Scientist: A tyrosine at the end of a helix, right beside an aspartate, stands out at this site on the Pseudomonas chemotaxis protein CheY. The binder is an antibody Fv, numbered sequentially along each chain.

The target is: MINKALRIMIADPQHHQRLRLEQDFNRQGYYAIAPVSSLDEMLTLLDYGGLGFDLVLVNASLAASERFDLSAYCLEHPRVGQALIYAVPQRQTA

The starting design is: VH: QVQLQESGPGLVKPSQTLSLTCSFSGFSLSTSSNEVGWIRQPSGKGLEWLAHIRGRSLERYNPSLKSRLTISKDTSKNQVSLKITSVTAADTAVYFCARHQKDDDKDESWGQGTLVTVSS VL: DIQMTQSTSSLSASVGDRVTITCRASQSTMGAVNWYQQKPGKAVKLLIYWGETLQSGVPSRFSGSGSGTDYTLTISSLQQEDFATYFCQQIKYRPFTFGQGTKLEIK

The predicted pose of the binder on its target:
């Protein structure tokens, strides 16, 4: 029985977005949430974080200033089940 | 089976650029499962992390030295290079390269180090 | 920068002793601390990673413990070959700083 024990990483530099995503998962009964705010934190947890994560949601902006191939990293990593790399377009606030 | 060997100039004059090469075997930097870093140790003193480069070209630098450091790789030659610009006597040290395996079989291998002396 | 402080720079002990070497971080590293052994003329050897995990091939007399800011390396029964300098390193935040080392001398 692992659906409530699903381990989820939310990697996003923006606090509001991390909180919103975590709250959405909590409302669906998923509480094993690891929010991280930087690429260094993400890499450290994935390299050393034990059992790993069934799902990793990553804002592409984490690596925007890097030549790092974030997609290839997630695909190659043995402790990542599935990964979703998303982008939030910059928008002018009204 | 993993082996790393540092090579460098031995002696460098102040204000010049120090160039170091780490030649390795037994692994590749073609994927993100491996990382090669540089660490230095002044005589009788502690270790100082300088920089590392990870497969898929992720470069990281000690922030206090970042303006003077450049790390690069040549994946086809199994080499990692470090350049330190504008050297002073404070850059005299034994320089080590080290491999950190980042997959499930955590492993770490260091070279034996190469002495670089900055002297006029 | 996170400062890693090993309060003891040199420690003398006899074969068979239990030895504890401490390392204090200036802020929490949440277990992200490695321990290394350095012998003259030899490559540096990783002993413990992530606070407590014993590296493959390292004798079981070595152990690591700690959390937050305080970490220890323990040698449960000191052997002649354990004469060396021991360093901690935090691996959570760049720069990945080392402690200044503790030289273990065996009488």
């Amino acid at each position: 029985m692992i659906n409530k024990a699903l381990r989820i990483m939310i990697a996003d530099p923006q606090h509001h977005q991390r909180l919103r995503l975590e709250q959405d998962f909590n409302r669906q009964g998923y509480y094993a949430i690891a929010p991280v705010s930087s690429l260094d934190e993400m890499l450290t947890l994935l390299d050393y974080g034990g059992l790993g994560f069934d799902l990793v949601l990553v804002n592409a902006s984490l690596a925007a200033s890097e030549r790092f191939d974030l997609s290839a990293y997630c695909l190659e990593h043995p402790r990542v089940g599935q990964a979703l790399i998303y982008a939030v377009p910059q928008r002018q606030t009204a | 089976q993993v082996q790393l060997q540092e090579s460098g100039p031995g002696l460098v004059k102040p204000s010049q650029t120090l160039s170091l090469t780490c030649s390795f075997s037994g692994f590749s930097l073609s994927t993100s499962s491996n990382e090669v870093g540089w660490i230095r140790q002044p005589s009788g003193k502690g270790l100082e992390w300088l920089a590392h480069i990870r497969g898929r070209s992720l470069e990281r630098y000690n922030p206090s030295l970042k303006s003077r450091l450049t790390i690069s790789k040549d994946t086809s030659k199994n080499q990692v290079s470090l350049k330190i610009t504008s050297v002073t006597a404070a850059d005299t040290a034994v320089y080590f390269c080290a491999r950190h395996q980042k997959d499930d079989d955590k492993d770490e291998s260091w070279g034996q180090g190469t002495l670089v002396t900055v002297s006029s | 920068d996170i400062q890693m402080t090993q309060s003891t720079s040199s420690l003398s002990a006899s074969v068979g002793d239990r030895v504890t070497i401490t390392c204090r971080a200036s802020q929490s590293t949440m277990g992200a601390v490695n321990w290394y052994q350095q012998k003259p003329g030899k490559a540096v050897k990783l002993l413990i990673y992530w606070g407590e995990t014993l590296q493959s091939g390292v004798p079981s007399r070595f152990s690591g413990s700690g959390s937050g800011t305080d970490y220890t390396l323990t040698i449960s029964s000191l052997q002649q070959e354990d004469f060396a300098t021991y360093f901690c390193q935090q691996i959570k935040y760049r720069p990945f700083t080392f402690g200044q080392g503790t030289k273990l001398e065996i009488k």

Colleague: That tyrosine is target Y48, and the site around it includes acidic D40, D47, E66 and E76. None of these binders has been made or assayed, so structures and binding effects alike are predictions.

Scientist: Tell me if heavy-chain R60K compromises binding.

Colleague: Yes, predicted binding is compromised. This CDR-H2 arginine forms salt bridges with target D40 and E66, while the lysine mutant cannot be placed reliably. Charge alone seems insufficient, so arginine stays.

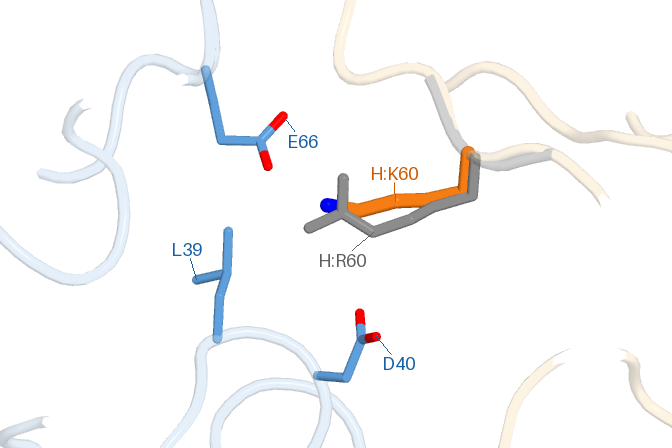
Heavy-chain R60K is overlaid on the earlier pose, with the old side chain gray, the new one orange, and target L39, D40 and E66 blue. These views use one predicted model apiece and draw its polar contacts as dashes; the text follows the consensus of the predictions, so the two can differ.

Scientist: Is it correct that heavy-chain E35I and K102L with light-chain K92R outperform the starting design?

Colleague: Correct, they are predicted to bind better. In a shifted pose, heavy-chain I35 rests against target D47, where the glutamate had no lasting contact. Heavy-chain L102 gives up hydrogen bonds to Y48 and R79 but packs against D47, P78 and R79. Light-chain 92 goes from grazing T44 to pairing with E41. Removing an acid near D47 may help, though no substitution is isolated. All three carry forward.

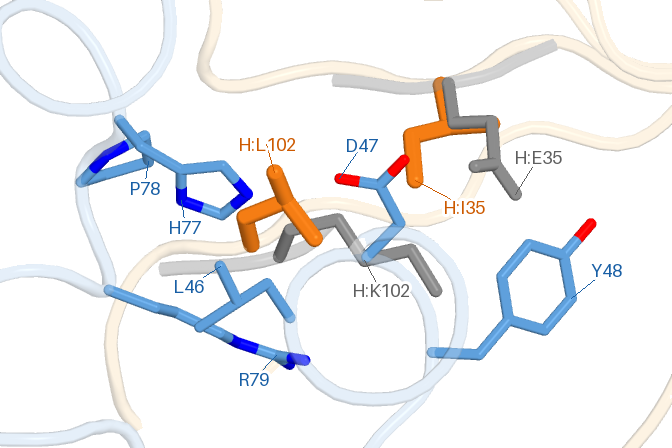
Heavy-chain K102L and E35I appear near target D47, Y48, P78 and R79, with the old binder overlaid on the new pose.

Scientist: Do heavy-chain S32R, R56Y and L102Q cost us anything?

Colleague: Yes, a great deal of predicted binding is lost. The original residues hydrogen-bond to target E76, form a salt bridge with it, and pack against D47, P78 and R79, respectively. The mutant has no trustworthy pose to show which change hurts, and it is dropped.

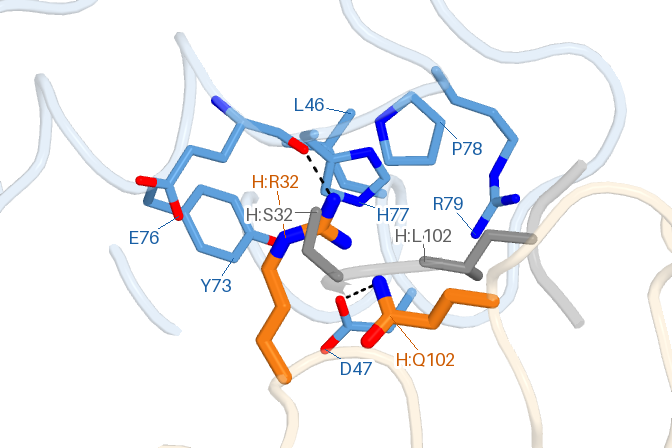
Heavy-chain L102Q and S32R are shown with target D47, E76, P78 and R79.

Scientist: Does heavy-chain R60V weaken the interaction?

Colleague: Yes, the modelled interaction weakens. In the best design so far, the arginine pairs with target D40, hydrogen-bonds to its backbone and to T44, and leans on L43. Short, nonpolar valine probably cannot replace those bonds, though its placement is uncertain.

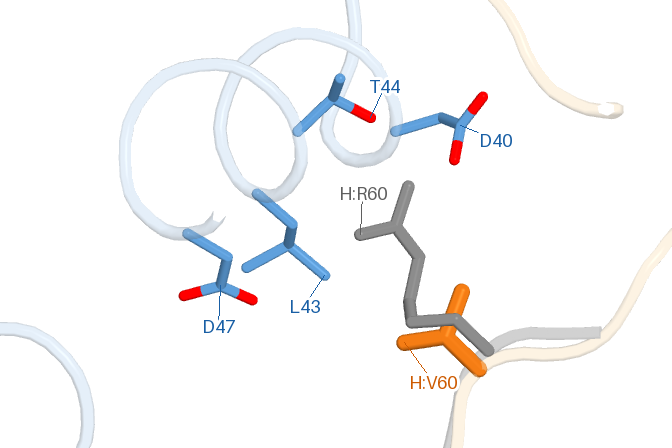
Heavy-chain R60V is overlaid on the earlier pose beside target D40, L43 and T44.

Scientist: Any binding penalty from heavy-chain R60Y?

Colleague: Yes, a large predicted penalty. No dependable pose emerges, but a rigid, neutral ring cannot keep the salt bridge to target D40 and may fit poorly there.

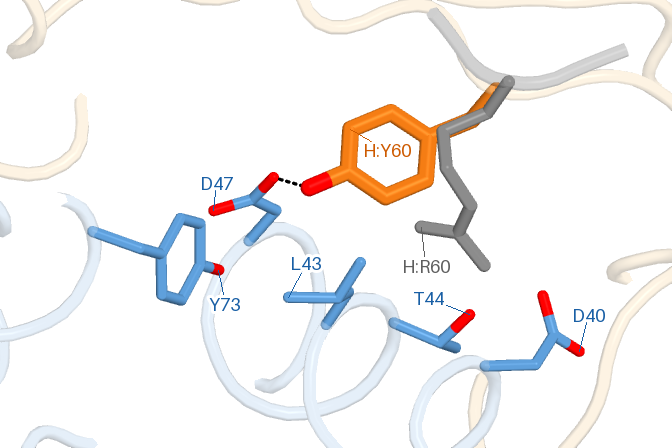
Heavy-chain R60Y is shown with target D40, L43, T44 and Y73.

Scientist: Estimate whether heavy-chain E59T and L102S with light-chain I91L improve, impair or maintain binding.

Colleague: They likely maintain it, by prediction. Heavy-chain 59 has no stable contact either way, and S102 keeps target D47 but lets go of P78 and R79. Light-chain L91 still meets Y48 and adds a backbone hydrogen bond to T44. Gains and losses may cancel, and none of these substitutions is kept here.

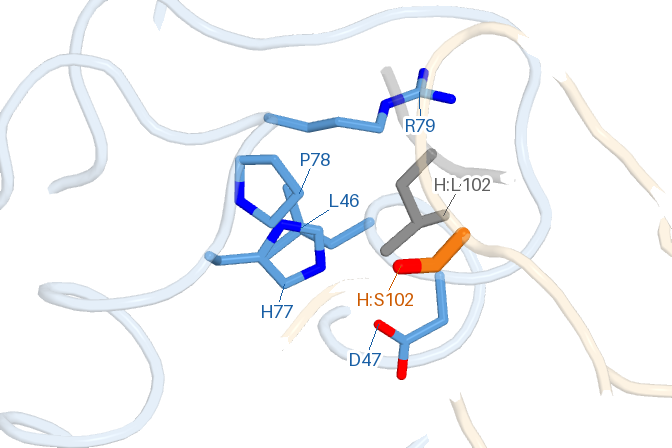
Heavy-chain L102S is shown with target D47, H77, P78 and R79.

Scientist: Tell me if heavy-chain S32N compromises binding.

Colleague: No, computed binding is intact. This CDR-H1 serine hydrogen-bonds to the target E76 backbone, whereas asparagine only brushes Y73 and E76. The pose shifts and heavy-chain R60 regains E66, perhaps compensating. Serine stays.

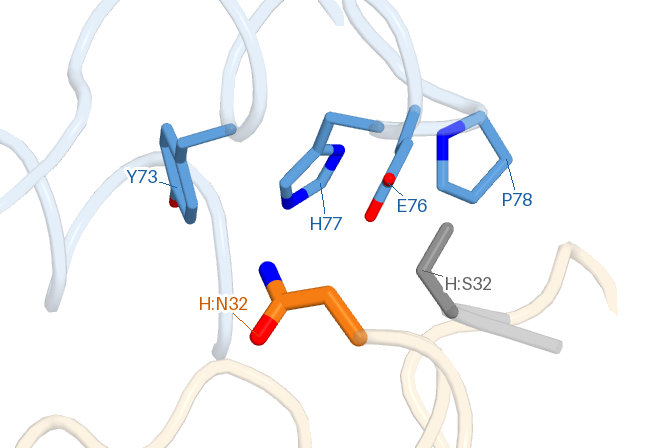
Heavy-chain S32N appears beside target Y73, E76 and H77.

Scientist: Is it correct that heavy-chain R60I outperforms the best design so far?

Colleague: No, it is predicted to underperform. Isoleucine loses arginine's hold on target D40, L43 and T44 and merely skims D47. Together with lysine, valine and tyrosine, this suggests the position needs arginine's reach and its forked, charged tip.

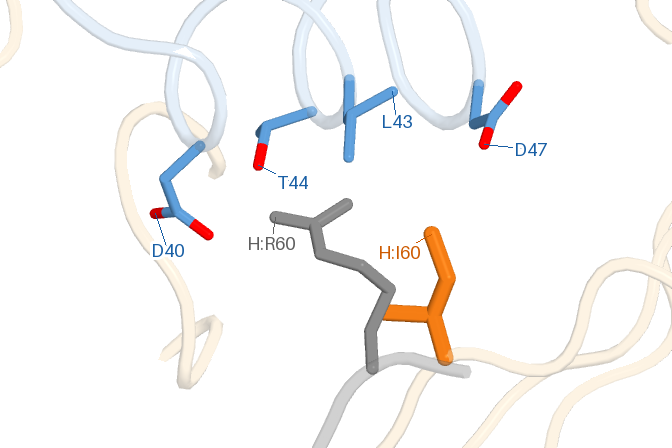
Heavy-chain R60I is shown with target D40, L43, T44 and D47.

Scientist: Do heavy-chain H52R, R56H and H100E cost us anything?

Colleague: Yes, predicted binding falls. Heavy-chain H52 hydrogen-bonds to target Y48, R56 pairs with E76, and H100 lies at the fringe of D47 and R79. Losing that pairing or putting an acid near D47 could hurt, but the mutant's pose is too uncertain to say. It is set aside.

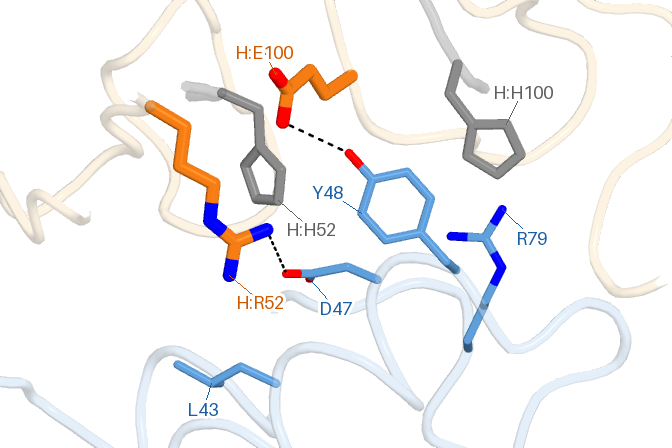
Heavy-chain H52R and H100E appear with target D47, Y48 and R79.

Scientist: Does heavy-chain S33L weaken the interaction?

Colleague: No, the modelled interaction tightens. This CDR-H1 serine hardly reaches target P78, while leucine lies against E76 and H77, plausibly burying more surface. The pose shifts, bringing heavy-chain R54 onto L43 and F68, although H52 leaves Y48 and I35 leaves D47. Leucine carries forward.

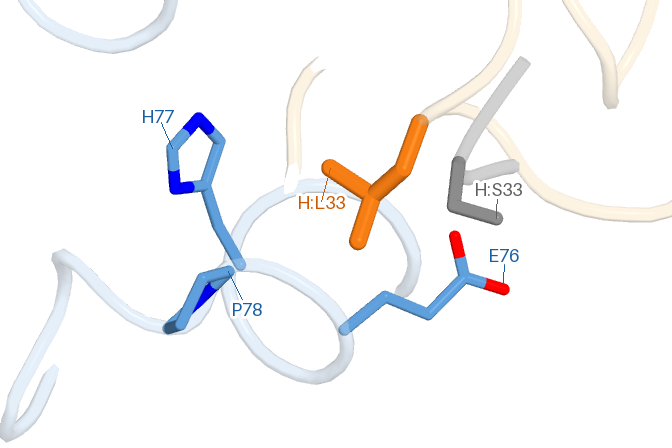
Heavy-chain S33L appears near target E76, H77 and P78, with the old binder overlaid on the new pose.

Scientist: Any penalty from heavy-chain R54K and R56I with light-chain W50Q?

Colleague: Yes, a predicted penalty. Heavy-chain K54 keeps the salt bridge to target D47 but loses L43 and F68, and I56 cannot pair with E76. Light-chain Q50 hydrogen-bonds to the Y48 backbone but lacks tryptophan's packing against T44 and L45. The pose also moves, so the blame cannot be divided. None is kept.

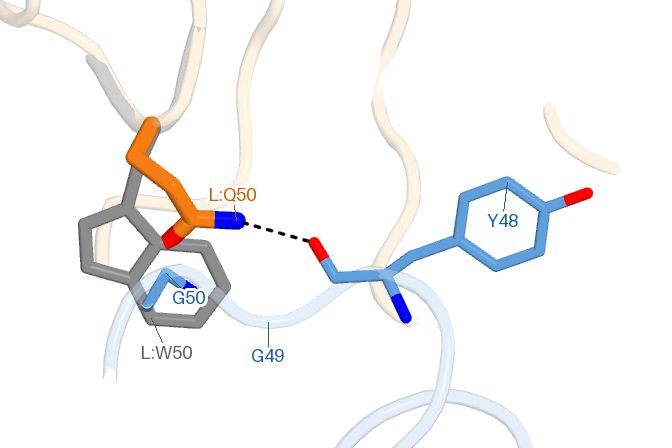
Light-chain W50Q appears near target Y48, G49 and G50, with the old binder overlaid on the new pose.

Scientist: Estimate whether heavy-chain L102S alone improves, impairs or maintains binding.

Colleague: It likely improves predicted binding. Leucine in this CDR-H3 position packs against target D47 and Y48, its backbone bonding to R79. Serine instead hydrogen-bonds to D47 and, through its backbone, to H77, while heavy-chain H100 settles against D47 and Y48. A small hydroxyl seems to suit this polar spot, and it is kept. The earlier mutant containing it showed no gain, so neighbouring substitutions probably matter.

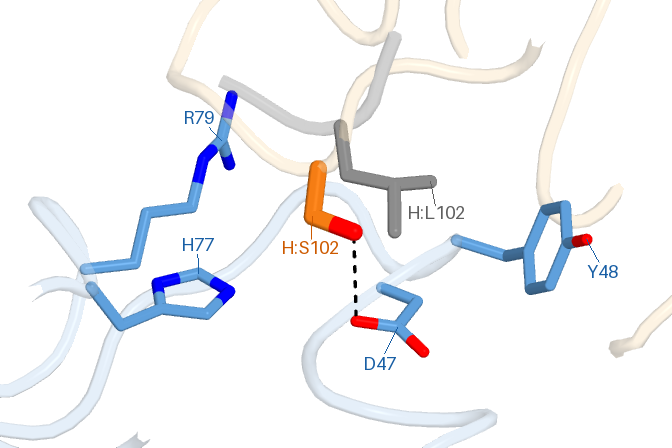
Heavy-chain L102S is shown with target D47, Y48, H77 and R79.

Scientist: Tell me if heavy-chain S32N, H100W and D104K compromise binding.

Colleague: Yes, binding is predicted to suffer. Asparagine loses serine's hydrogen bonds to target E76, tryptophan keeps histidine's contacts with D47 and Y48, and lysine forfeits aspartate's salt bridge to R79. Charge reversal is a plausible culprit, since S32N alone was tolerated, albeit in an earlier design. All three are dropped.

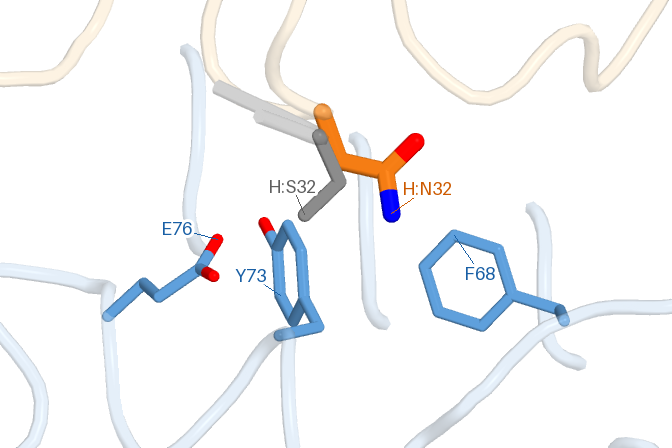
Heavy-chain S32N appears with target F68, Y73 and E76.

Scientist: Is it correct that heavy-chain S57G with light-chain A32I and I91L outperforms the best design so far?

Colleague: Correct, its computed binding is better. Light-chain I32 reaches target L45 and Y48, where alanine made no lasting contact, and light-chain W50 moves off them toward G50. Light-chain L91 stays on Y48, and heavy-chain 57 only trades a faint touch of R67 for F68. The added nonpolar bulk may explain the gain, but the three share the credit and carry forward together.

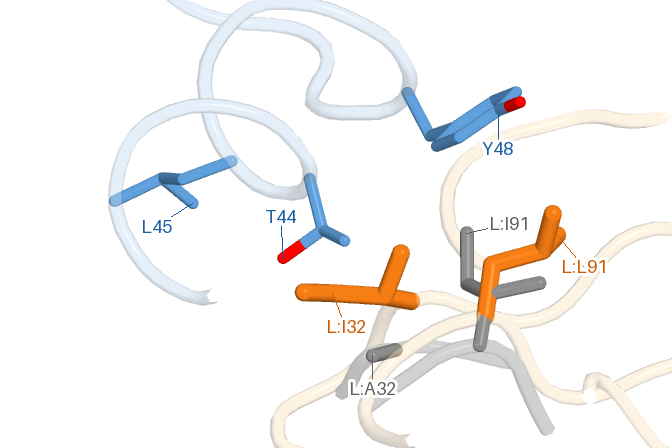
Light-chain I91L and A32I are shown with target T44, L45 and Y48.

Scientist: Does heavy-chain D103S cost us anything?

Colleague: No cost; predicted binding holds. The aspartate rests on target P78 without a salt bridge, and serine just grazes P78 and R79. That charge appears dispensable, but with no gain, aspartate stays.

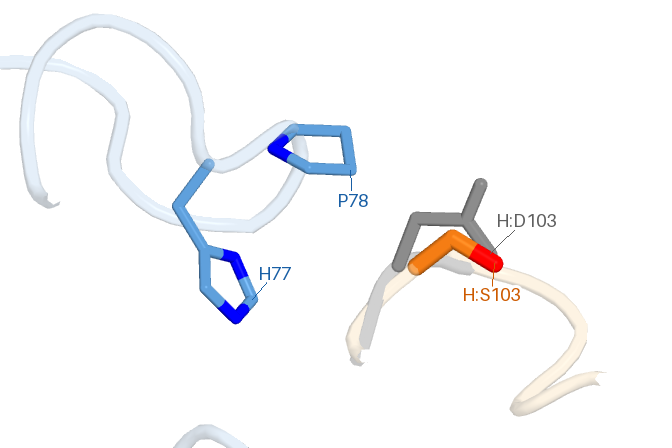
Heavy-chain D103S appears beside target H77 and P78.

Scientist: Does heavy-chain R56N weaken the interaction?

Colleague: Yes, it is expected to weaken it. Arginine lies against target A72 and pairs with E76, whereas asparagine only meets F68, and heavy-chain S102 loses its bonds to H77. The missing salt bridge is the likely cause, consistent with the poorer combinations carrying tyrosine, histidine or isoleucine here.

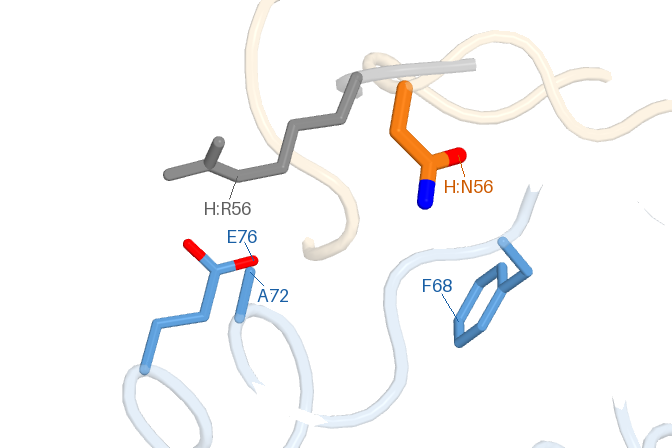
Heavy-chain R56N is shown with target F68, A72 and E76.

Scientist: Which design comes out best overall?

Colleague: The one with heavy-chain S33L, E35I, S57G and K102S and light-chain A32I, I91L and K92R. It is predicted to bind far better than the start, with a confidently modelled interface.

Its sequence is: VH: QVQLQESGPGLVKPSQTLSLTCSFSGFSLSTSLNIVGWIRQPSGKGLEWLAHIRGRGLERYNPSLKSRLTISKDTSKNQVSLKITSVTAADTAVYFCARHQSDDDKDESWGQGTLVTVSS VL: DIQMTQSTSSLSASVGDRVTITCRASQSTMGIVNWYQQKPGKAVKLLIYWGETLQSGVPSRFSGSGSGTDYTLTISSLQQEDFATYFCQQLRYRPFTFGQGTKLEIK

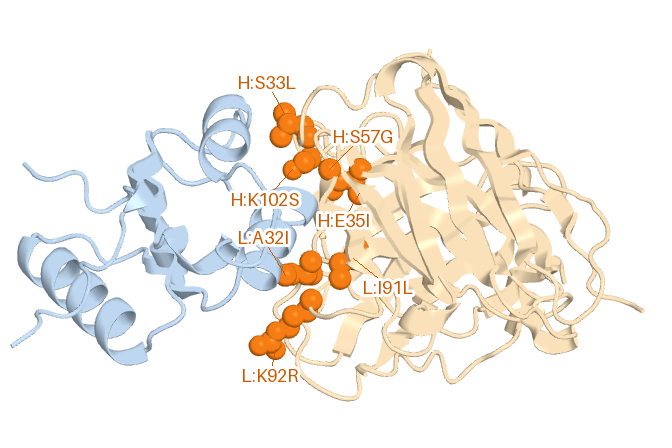
The final complex shows the target in pale blue and the binder in pale orange, with side chains that differ from the start as orange spheres.

Scientist: So what does this target want from a binder?

Colleague: The predictions favor arginines facing its acids: heavy-chain R60 for target D40 and E66, heavy-chain R56 for E76 and, on less direct evidence, heavy-chain R54 for D47 and light-chain R94 for D40. They favor small hydrogen-bonding heavy-chain S102 beside D47 and H77, and an acid at heavy-chain 104 opposite R79. Nonpolar packing completes the interface, with heavy-chain L33 against E76 and H77, light-chain I32 and L91 around Y48, and light-chain W50 over the following loop.

They argue against replacing heavy-chain R60, even with lysine, or removing the charge at heavy-chain 56. More tentatively, since the evidence comes from combined substitutions, they disfavor acids near target D47 and a positive charge at heavy-chain 104.